# Nanobody mutations against a DUF1499 domain-containing protein

The target is a DUF1499 domain-containing protein from Candidatus Scalindua sp.

Target sequence: MAINRRLVRSCCGRKNFFFETEKPIRKFQLPILERAGYTAPKNFYVAGIFYVRGHDVIATSSYGTTRISVHCHGADCENKLNEFEKVLEEAINTDKHPDSK

Starting nanobody, the first template, numbered sequentially: QVQLQESGGGLVQAGGSLRLSCAASGSISDLDPLTWYRQAPGKQREWVATMFPFGNLKYASSVEGRFTLSRDNAKNTVYLQMNSLKPEDTAVYYCNLETDYGQYWGQGTQVTVSS

A model of the two together, with the target as the first chain:
């Protein structure tokens, strides 16, 4: 597994985890997350902040790092976090520029 | 629709402190990031600090260790405590709320740090 999930805090009916990756998340990998329904607002992208939200999941970090704070809210968070982890793993394991960009 | 109002700006000598406030017209969701940006004359708007959900705070490297975010939920207000101010911190400071429906901006508050 390329991702280690660790529960950090459960407060106010919400859960927060660190997802620790073997490879850093990079800007060119973002389209993989976007195609899976995780939105990255442009203002955070241009600031160099990794921030995505979708499917009741919010993930935050800095591009180029290996620790991602992941928060899930709403129902069925076990499945939603598992789906996010799967997509994140696909993204971090994409090592080349998938386009000529 | 949320309206944001910044306050607490002013003129201060280098090494001084100010506390900025961003008050919202209604409840601020814990799921919506609240960000401080600043813009000096003739420069692009610069990210300063963001309060992410579940108390996850991030700061620009230029202000980390000097600026501190905090929140008063009873007042629907987020604060930016600015210590050890430098002339380079002179700017109009804006708060921003990022939601699923778009962004909301305050009008800005001027901070001027004299040398």

Every structure here is a model of the target and binder together, and every binding outcome is a prediction rather than a measurement.

## Design 1

What follows from p.Leu31Tyr in CDR1 and p.Asn56Asp in CDR2?

Expected binding stays about the same, so the template stands. Tyr31 keeps leucine's packing against target Ile58 and His73 and adds His71, but gives up Arg14 and a backbone hydrogen bond to Arg53. Binder Asp56 loses asparagine's hydrogen bond to target Thr60. New contacts elsewhere with target Asn43 may offset these losses.

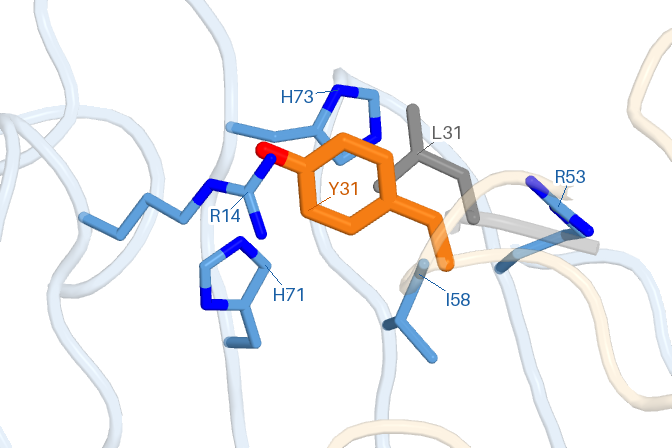
Binder mutation p.Leu31Tyr is shown with the old side chain gray, the new one orange, and target Arg14, Arg53, Ile58, His71 and His73 blue. These views use one predicted model apiece and draw its polar contacts as dashes; the text counts only contacts that most of the models share.

## Design 2

How does p.Pro33Val in CDR1 fare with p.Glu98His in CDR3?

The pair is expected to give a stronger binder and becomes the template. Glu98 lay against target Pro41 and Phe44. In a shifted pose, His98 touches target Ala40, Pro41, Tyr51 and Arg53, hydrogen bonding to Tyr51 and, through backbone, to Arg53. Val33 keeps proline's contact with target Tyr51 but leaves Phe44, and binder Asp32 loses its salt bridge to target Arg53. Histidine's ability both to pack and to hydrogen bond may help, though neither mutation is tested alone.

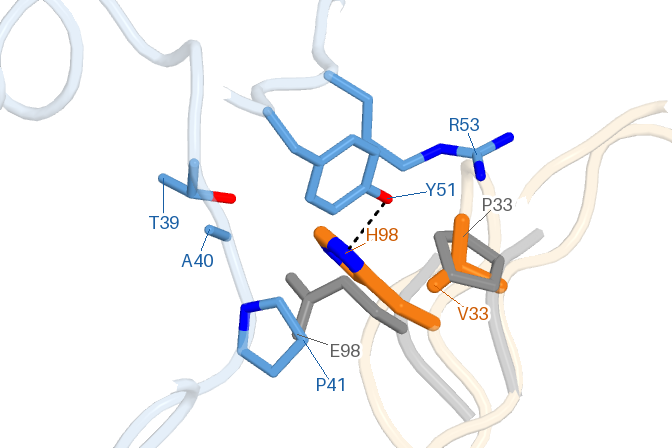
Mutations p.Glu98His and p.Pro33Val appear with target Thr39, Ala40, Pro41, Tyr51 and Arg53, the old binder overlaid on the new pose.

## Design 3

What does p.Pro53Ser do in CDR2?

A far weaker binder is expected, and no reliable pose emerges. Binder Pro53 has no steady target contact in this template, so lost contacts cannot explain the result. Proline's rigid ring may help shape the loop while its neighbor is Phe52.

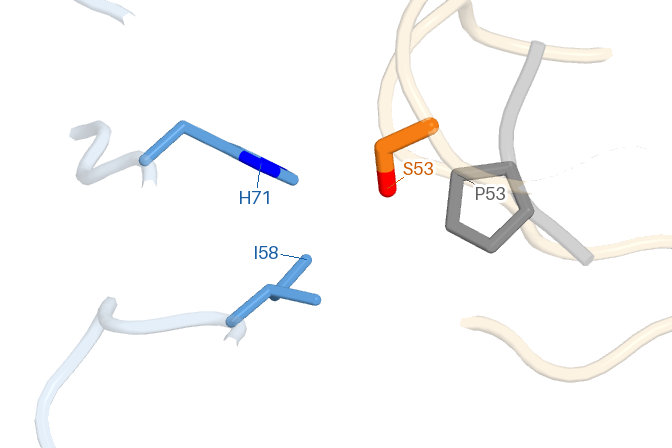
Mutation p.Pro53Ser is shown near target Ile58 and His71.

## Design 4

What happens when p.Thr50Ala in CDR2 accompanies p.His98Phe in CDR3?

This design is expected to bind much more weakly and cannot be placed with confidence. Alanine shortens a side chain that rested on target Phe44, while phenylalanine cannot make histidine's side-chain hydrogen bond to target Tyr51. Either could be responsible.

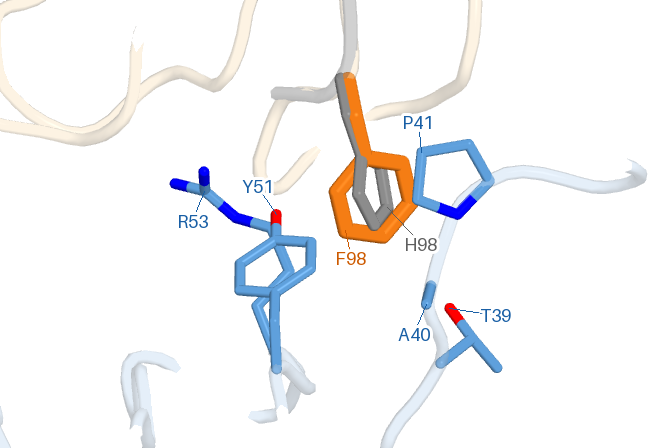
Mutation p.His98Phe, overlaid on the template's pose, appears with target Thr39, Ala40, Pro41, Tyr51 and Arg53.

## Design 5

What does p.Leu31Tyr do alone in the current template's CDR1?

It is expected to make a binder of similar strength and is not kept. Tyr31 preserves the backbone hydrogen bond to target Arg53 and the packing on Ile58 and His73, but loses Arg14 and His71. The larger ring seems to fit without adding anything.

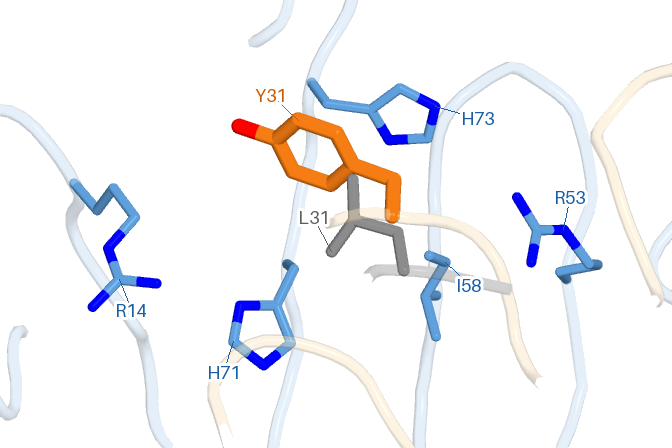
Mutation p.Leu31Tyr is shown among target Arg14, Arg53, Ile58, His71 and His73.

## Design 6

How does p.Asp100Met in CDR3 affect binding?

A much weaker binder is expected, with no dependable pose. Asp100 forms a salt bridge with target Arg53 and a hydrogen bond with His73, and methionine's nonpolar chain replaces neither. Those bonds apparently outweigh any repulsion from the nearby target Asp56.

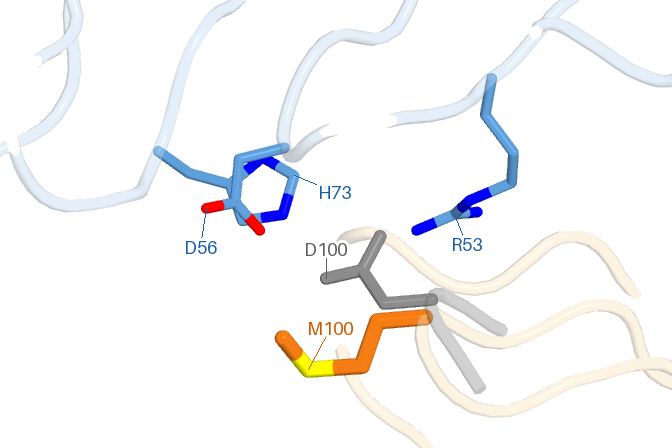
Mutation p.Asp100Met, overlaid on the template's pose, appears with target Arg53, Asp56 and His73.

## Design 7

What is the effect of p.Thr35Phe in CDR1?

The design is expected to be a weaker binder. Thr35 touches target Phe44, whereas Phe35 meets Tyr51 instead. Binder His98 also loses its hold on target Arg53, and binder Gln103 leaves target Pro41, suggesting that the bulky ring displaces CDR3.

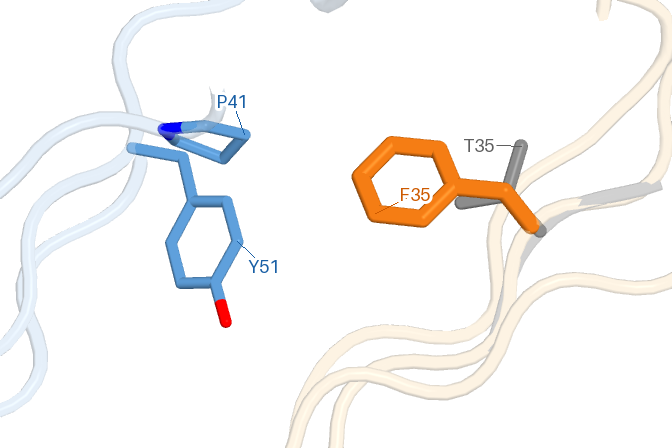
Mutation p.Thr35Phe appears with target Pro41 and Tyr51, the old binder overlaid on the new pose.

## Design 8

What comes of p.Gln103Glu in CDR3?

A stronger binder is expected, and it becomes the template. Both side chains rest against target Pro41, so the contacts do not explain the gain. The new negative charge might suit nearby target Lys42, although no salt bridge is seen.

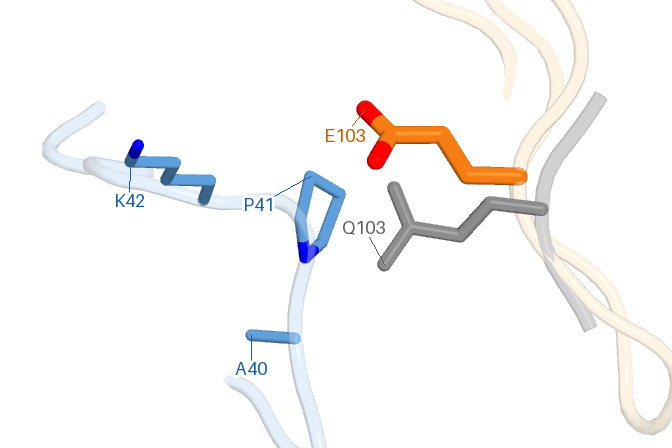
Mutation p.Gln103Glu is shown beside target Ala40, Pro41 and Lys42.

## Design 9

How do p.Ile28Leu in CDR1 and p.Pro53Ser in CDR2 behave together?

They are expected to yield a far weaker binder, and its pose is uncertain. Ile28 has no steady target contact, while binder Pro53 now packs against target Ile58. Design 3 suggests that serine could account for the loss, but leucine's share is unknown.

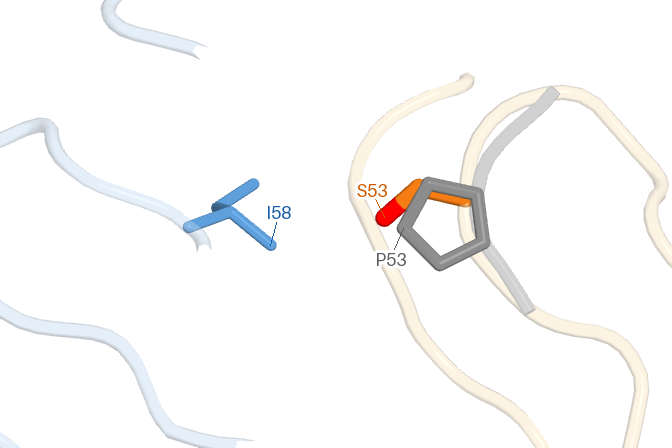
Mutation p.Pro53Ser, overlaid on the template's pose, appears with target Ile58.

## Design 10

What does p.Val33Phe do in CDR1?

Expected binding becomes much weaker, and the model finds no convincing pose. Val33 sits against target Tyr51. A phenyl ring is also hydrophobic, but probably needs more room than this site offers.

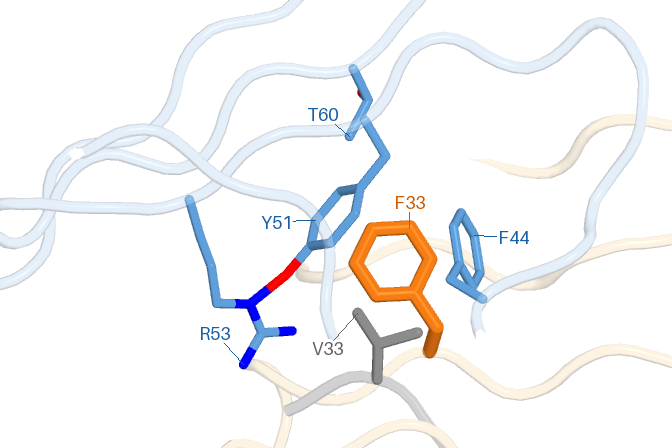
Mutation p.Val33Phe is shown with target Phe44, Tyr51, Arg53 and Thr60.

## Design 11

What results from combining p.Phe52Ile and p.Pro53Ser in CDR2?

The combination is expected to be a stronger binder and becomes the template. Phe52 spanned target Phe44, Val46, Ile49 and Tyr51, while the smaller Ile52 touches only Ile49. Binder Ser53 trades proline's packing on target Ile58 for a hydrogen bond to Thr60.

The pose shifts and CDR1 rearranges its contacts. Binder Ser29 hydrogen bonds to target Arg14, and binder Asp30 gives up its salt bridge there to reach target Ser10 and the Cys11 backbone. Since serine fared badly beside Phe52, isoleucine may allow the pose in which its hydroxyl finds a partner. Isoleucine is not tested alone.

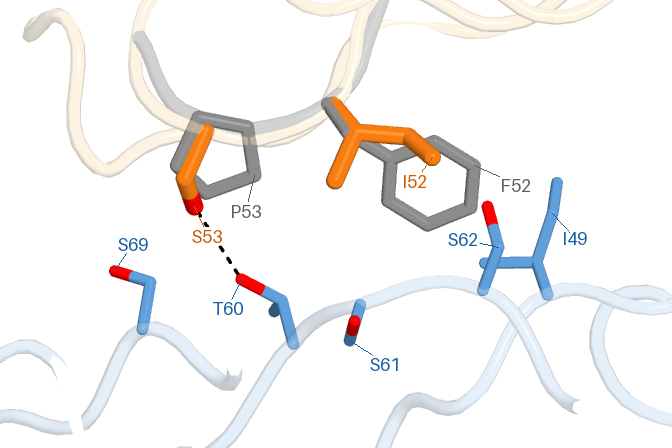
Mutations p.Phe52Ile and p.Pro53Ser appear with target Ile49, Thr60, Ser61, Ser62 and Ser69, the old binder overlaid on the new pose.

## Design 12

What happens with p.Ser29Asn in CDR1 and p.Phe54Met in CDR2?

A far weaker binder is expected. Asn29 only grazes target Arg14, losing serine's hydrogen bond. Phe54 covers target Val8, Ser10, Asn16, Phe18 and Ser69, a patch that flexible methionine merely brushes. Binder Asp30 also loses target Ser10 and Cys11. A flat ring probably suits this strand surface, but the mutations' effects cannot be separated.

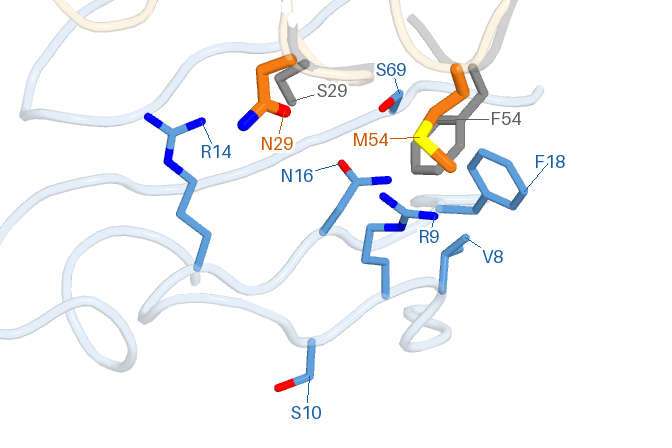
Mutations p.Phe54Met and p.Ser29Asn are shown with target Val8, Arg9, Ser10, Arg14, Asn16, Phe18 and Ser69.

## Design 13

How does p.His98Asn in CDR3 compare with the template?

It is expected to be a much weaker binder. Asn98 still touches target Phe44 and Tyr51, as histidine does, so local contacts explain little. Further away, binder Ser29 and Asp30 lose their hydrogen bonds to target Arg14 and Cys11, although Asp30 gains a salt bridge to target Arg9. Histidine's ring may help seat the whole binder.

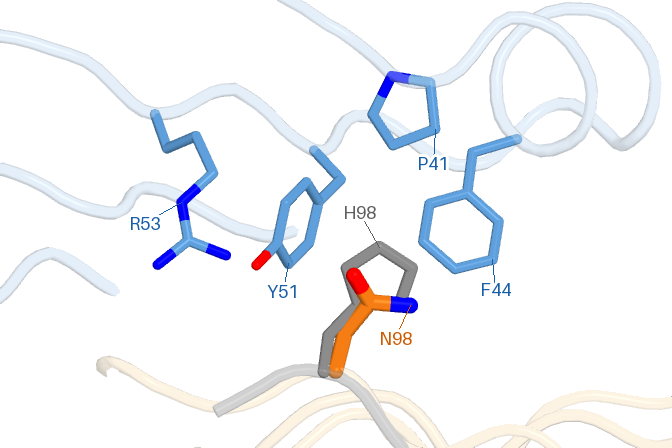
Mutation p.His98Asn is shown with target Pro41, Phe44, Tyr51 and Arg53.

## Design 14

What is the effect of p.Tyr101Phe in CDR3?

The design is expected to be an equally strong binder, more or less, and the template stays. Either ring makes only glancing contact with target Arg53, so the hydroxyl seems to contribute little.

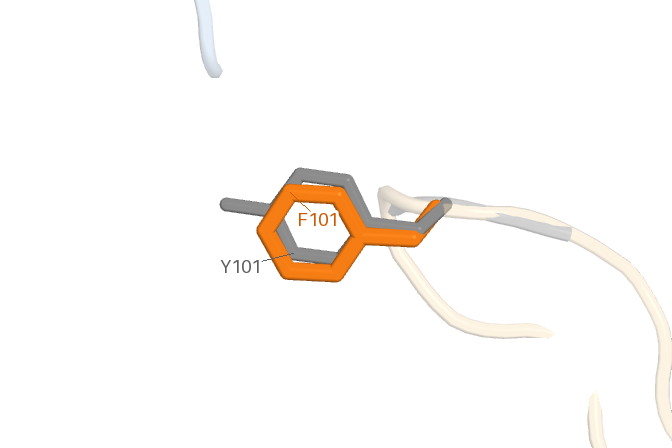
Mutation p.Tyr101Phe is shown with no target residue close enough to draw.

## Design 15

What does p.Asp100Asn do in CDR3?

A far weaker binder is expected, without a trustworthy pose. In this template, Asp100 forms a salt bridge with target Arg14, hydrogen bonds to His71, packs on His73 and makes a backbone hydrogen bond to Arg53. Asparagine keeps the size and polarity but drops the charge. Together with design 6, this suggests that the negative charge matters.

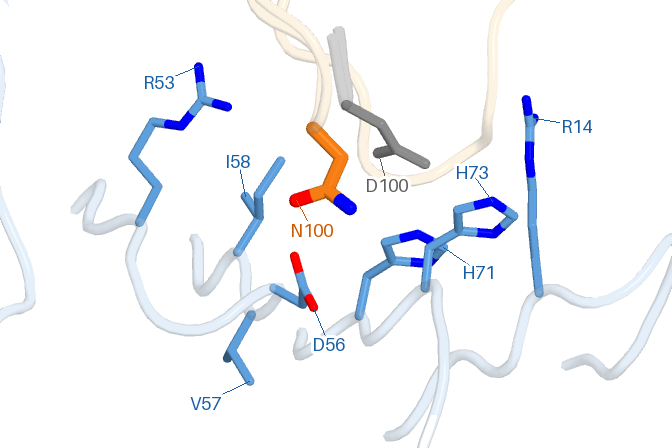
Mutation p.Asp100Asn is shown with target Arg14, Arg53, Asp56, Val57, Ile58, His71 and His73.

## Design 16

How do p.Ser53Thr and p.Lys58Met in CDR2 fare?

Together they are expected to make a much weaker binder, which adopts a different pose. Binder Thr53 loses serine's hydrogen bond to target Thr60 despite retaining a hydroxyl. Binder Met58 touches target Ile49 and Ser61, where lysine lay against Gly48 and Ile49. Threonine's extra methyl, the lost charge or both could be responsible.

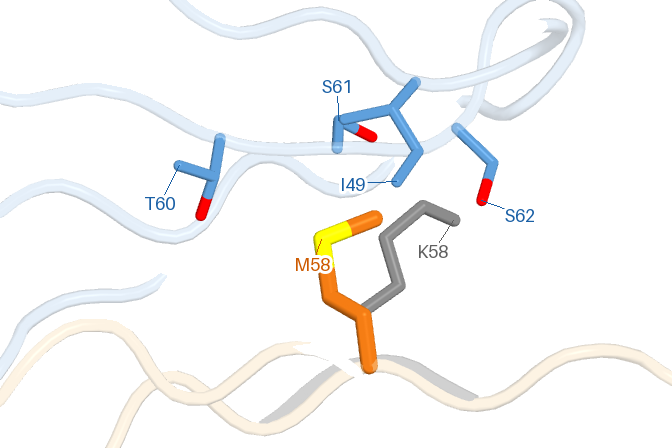
Mutation p.Lys58Met appears with target Ile49, Thr60, Ser61 and Ser62, the old binder overlaid on the new pose.

## Design 17

What follows from p.Ile52His in CDR2 with p.Tyr101Glu in CDR3?

The expectation is a far weaker binder, with no well-defined pose. Histidine puts a polar ring where isoleucine met hydrophobic target Ile49, a plausible mismatch. Glutamate replaces a ring that scarcely reached target Arg53, but its added charge could also matter.

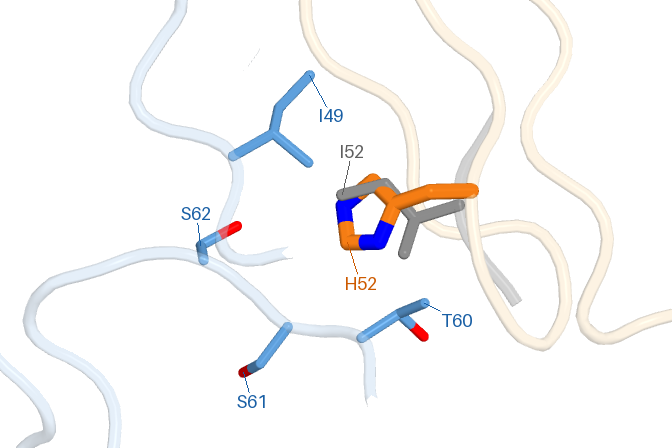
Mutation p.Ile52His is shown with target Ile49, Thr60, Ser61 and Ser62.

## Design 18

What do p.Leu31His and p.Val33Tyr do together in CDR1?

This design is expected to be a much weaker binder and has no reliable placement. Leu31 nestles against target Ser10, Arg14, Asn16 and His71, and Val33 against target Phe44 and Tyr51. Tyrosine may crowd position 33, as phenylalanine seemed to in design 10, though histidine's part is unresolved.

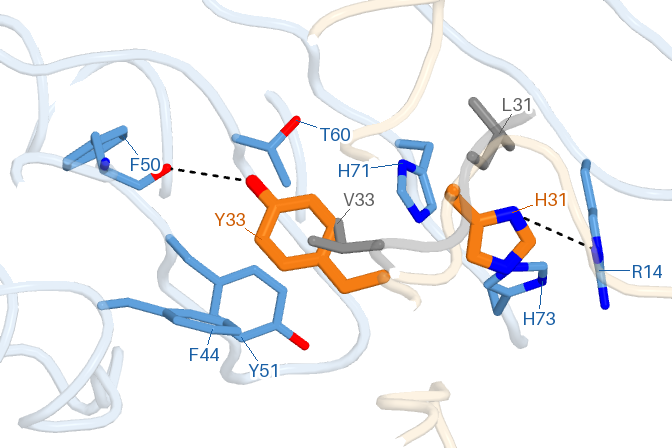
Mutations p.Leu31His and p.Val33Tyr are shown with target Arg14, Phe44, Phe50, Tyr51, Thr60, His71 and His73.

## What the predictions favor

The best overall is design 11, which carries p.Pro33Val, p.Phe52Ile, p.Pro53Ser, p.Glu98His and p.Gln103Glu. It is expected to be a far stronger binder than the start, and its interface is modeled with confidence.

Final sequence: QVQLQESGGGLVQAGGSLRLSCAASGSISDLDVLTWYRQAPGKQREWVATMISFGNLKYASSVEGRFTLSRDNAKNTVYLQMNSLKPEDTAVYYCNLHTDYGEYWGQGTQVTVSS

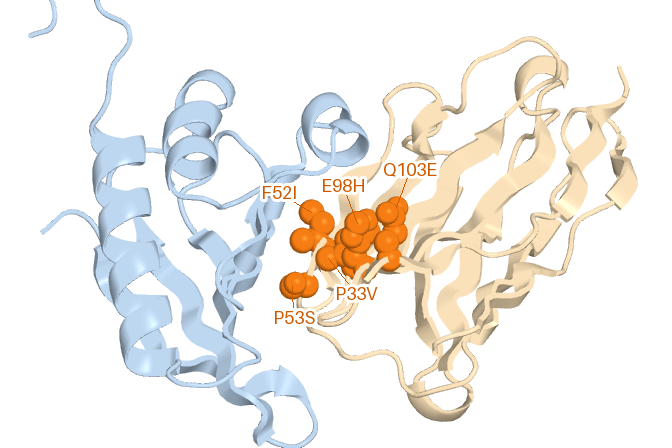
The whole final complex shows the target pale blue, the binder pale orange, and side chains that differ from the start as orange spheres.

In CDR3, the predictions favor a negatively charged Asp100 facing the target's arginines and histidines, His98 against target Phe44 and Tyr51, and Glu103 over glutamine. Against the same target aromatics, CDR1 does best with compact Val33. Binder Ser29, Asp30 and Leu31 engage the target strand around Ser10 and Arg14.

In CDR2, the predictions favor hydrophobic Ile52 on target Ile49, paired with small, polar Ser53 bonding to target Thr60. Binder Trp47, Thr50 and Lys58 also pack around target Ile49, and aromatic Phe54 covers the patch near target Phe18, though none of these four is tested alone.

The changes to avoid are large rings at binder positions 33 and 35, loss of the charge at 100, asparagine at 98, and Ser53 while Phe52 remains.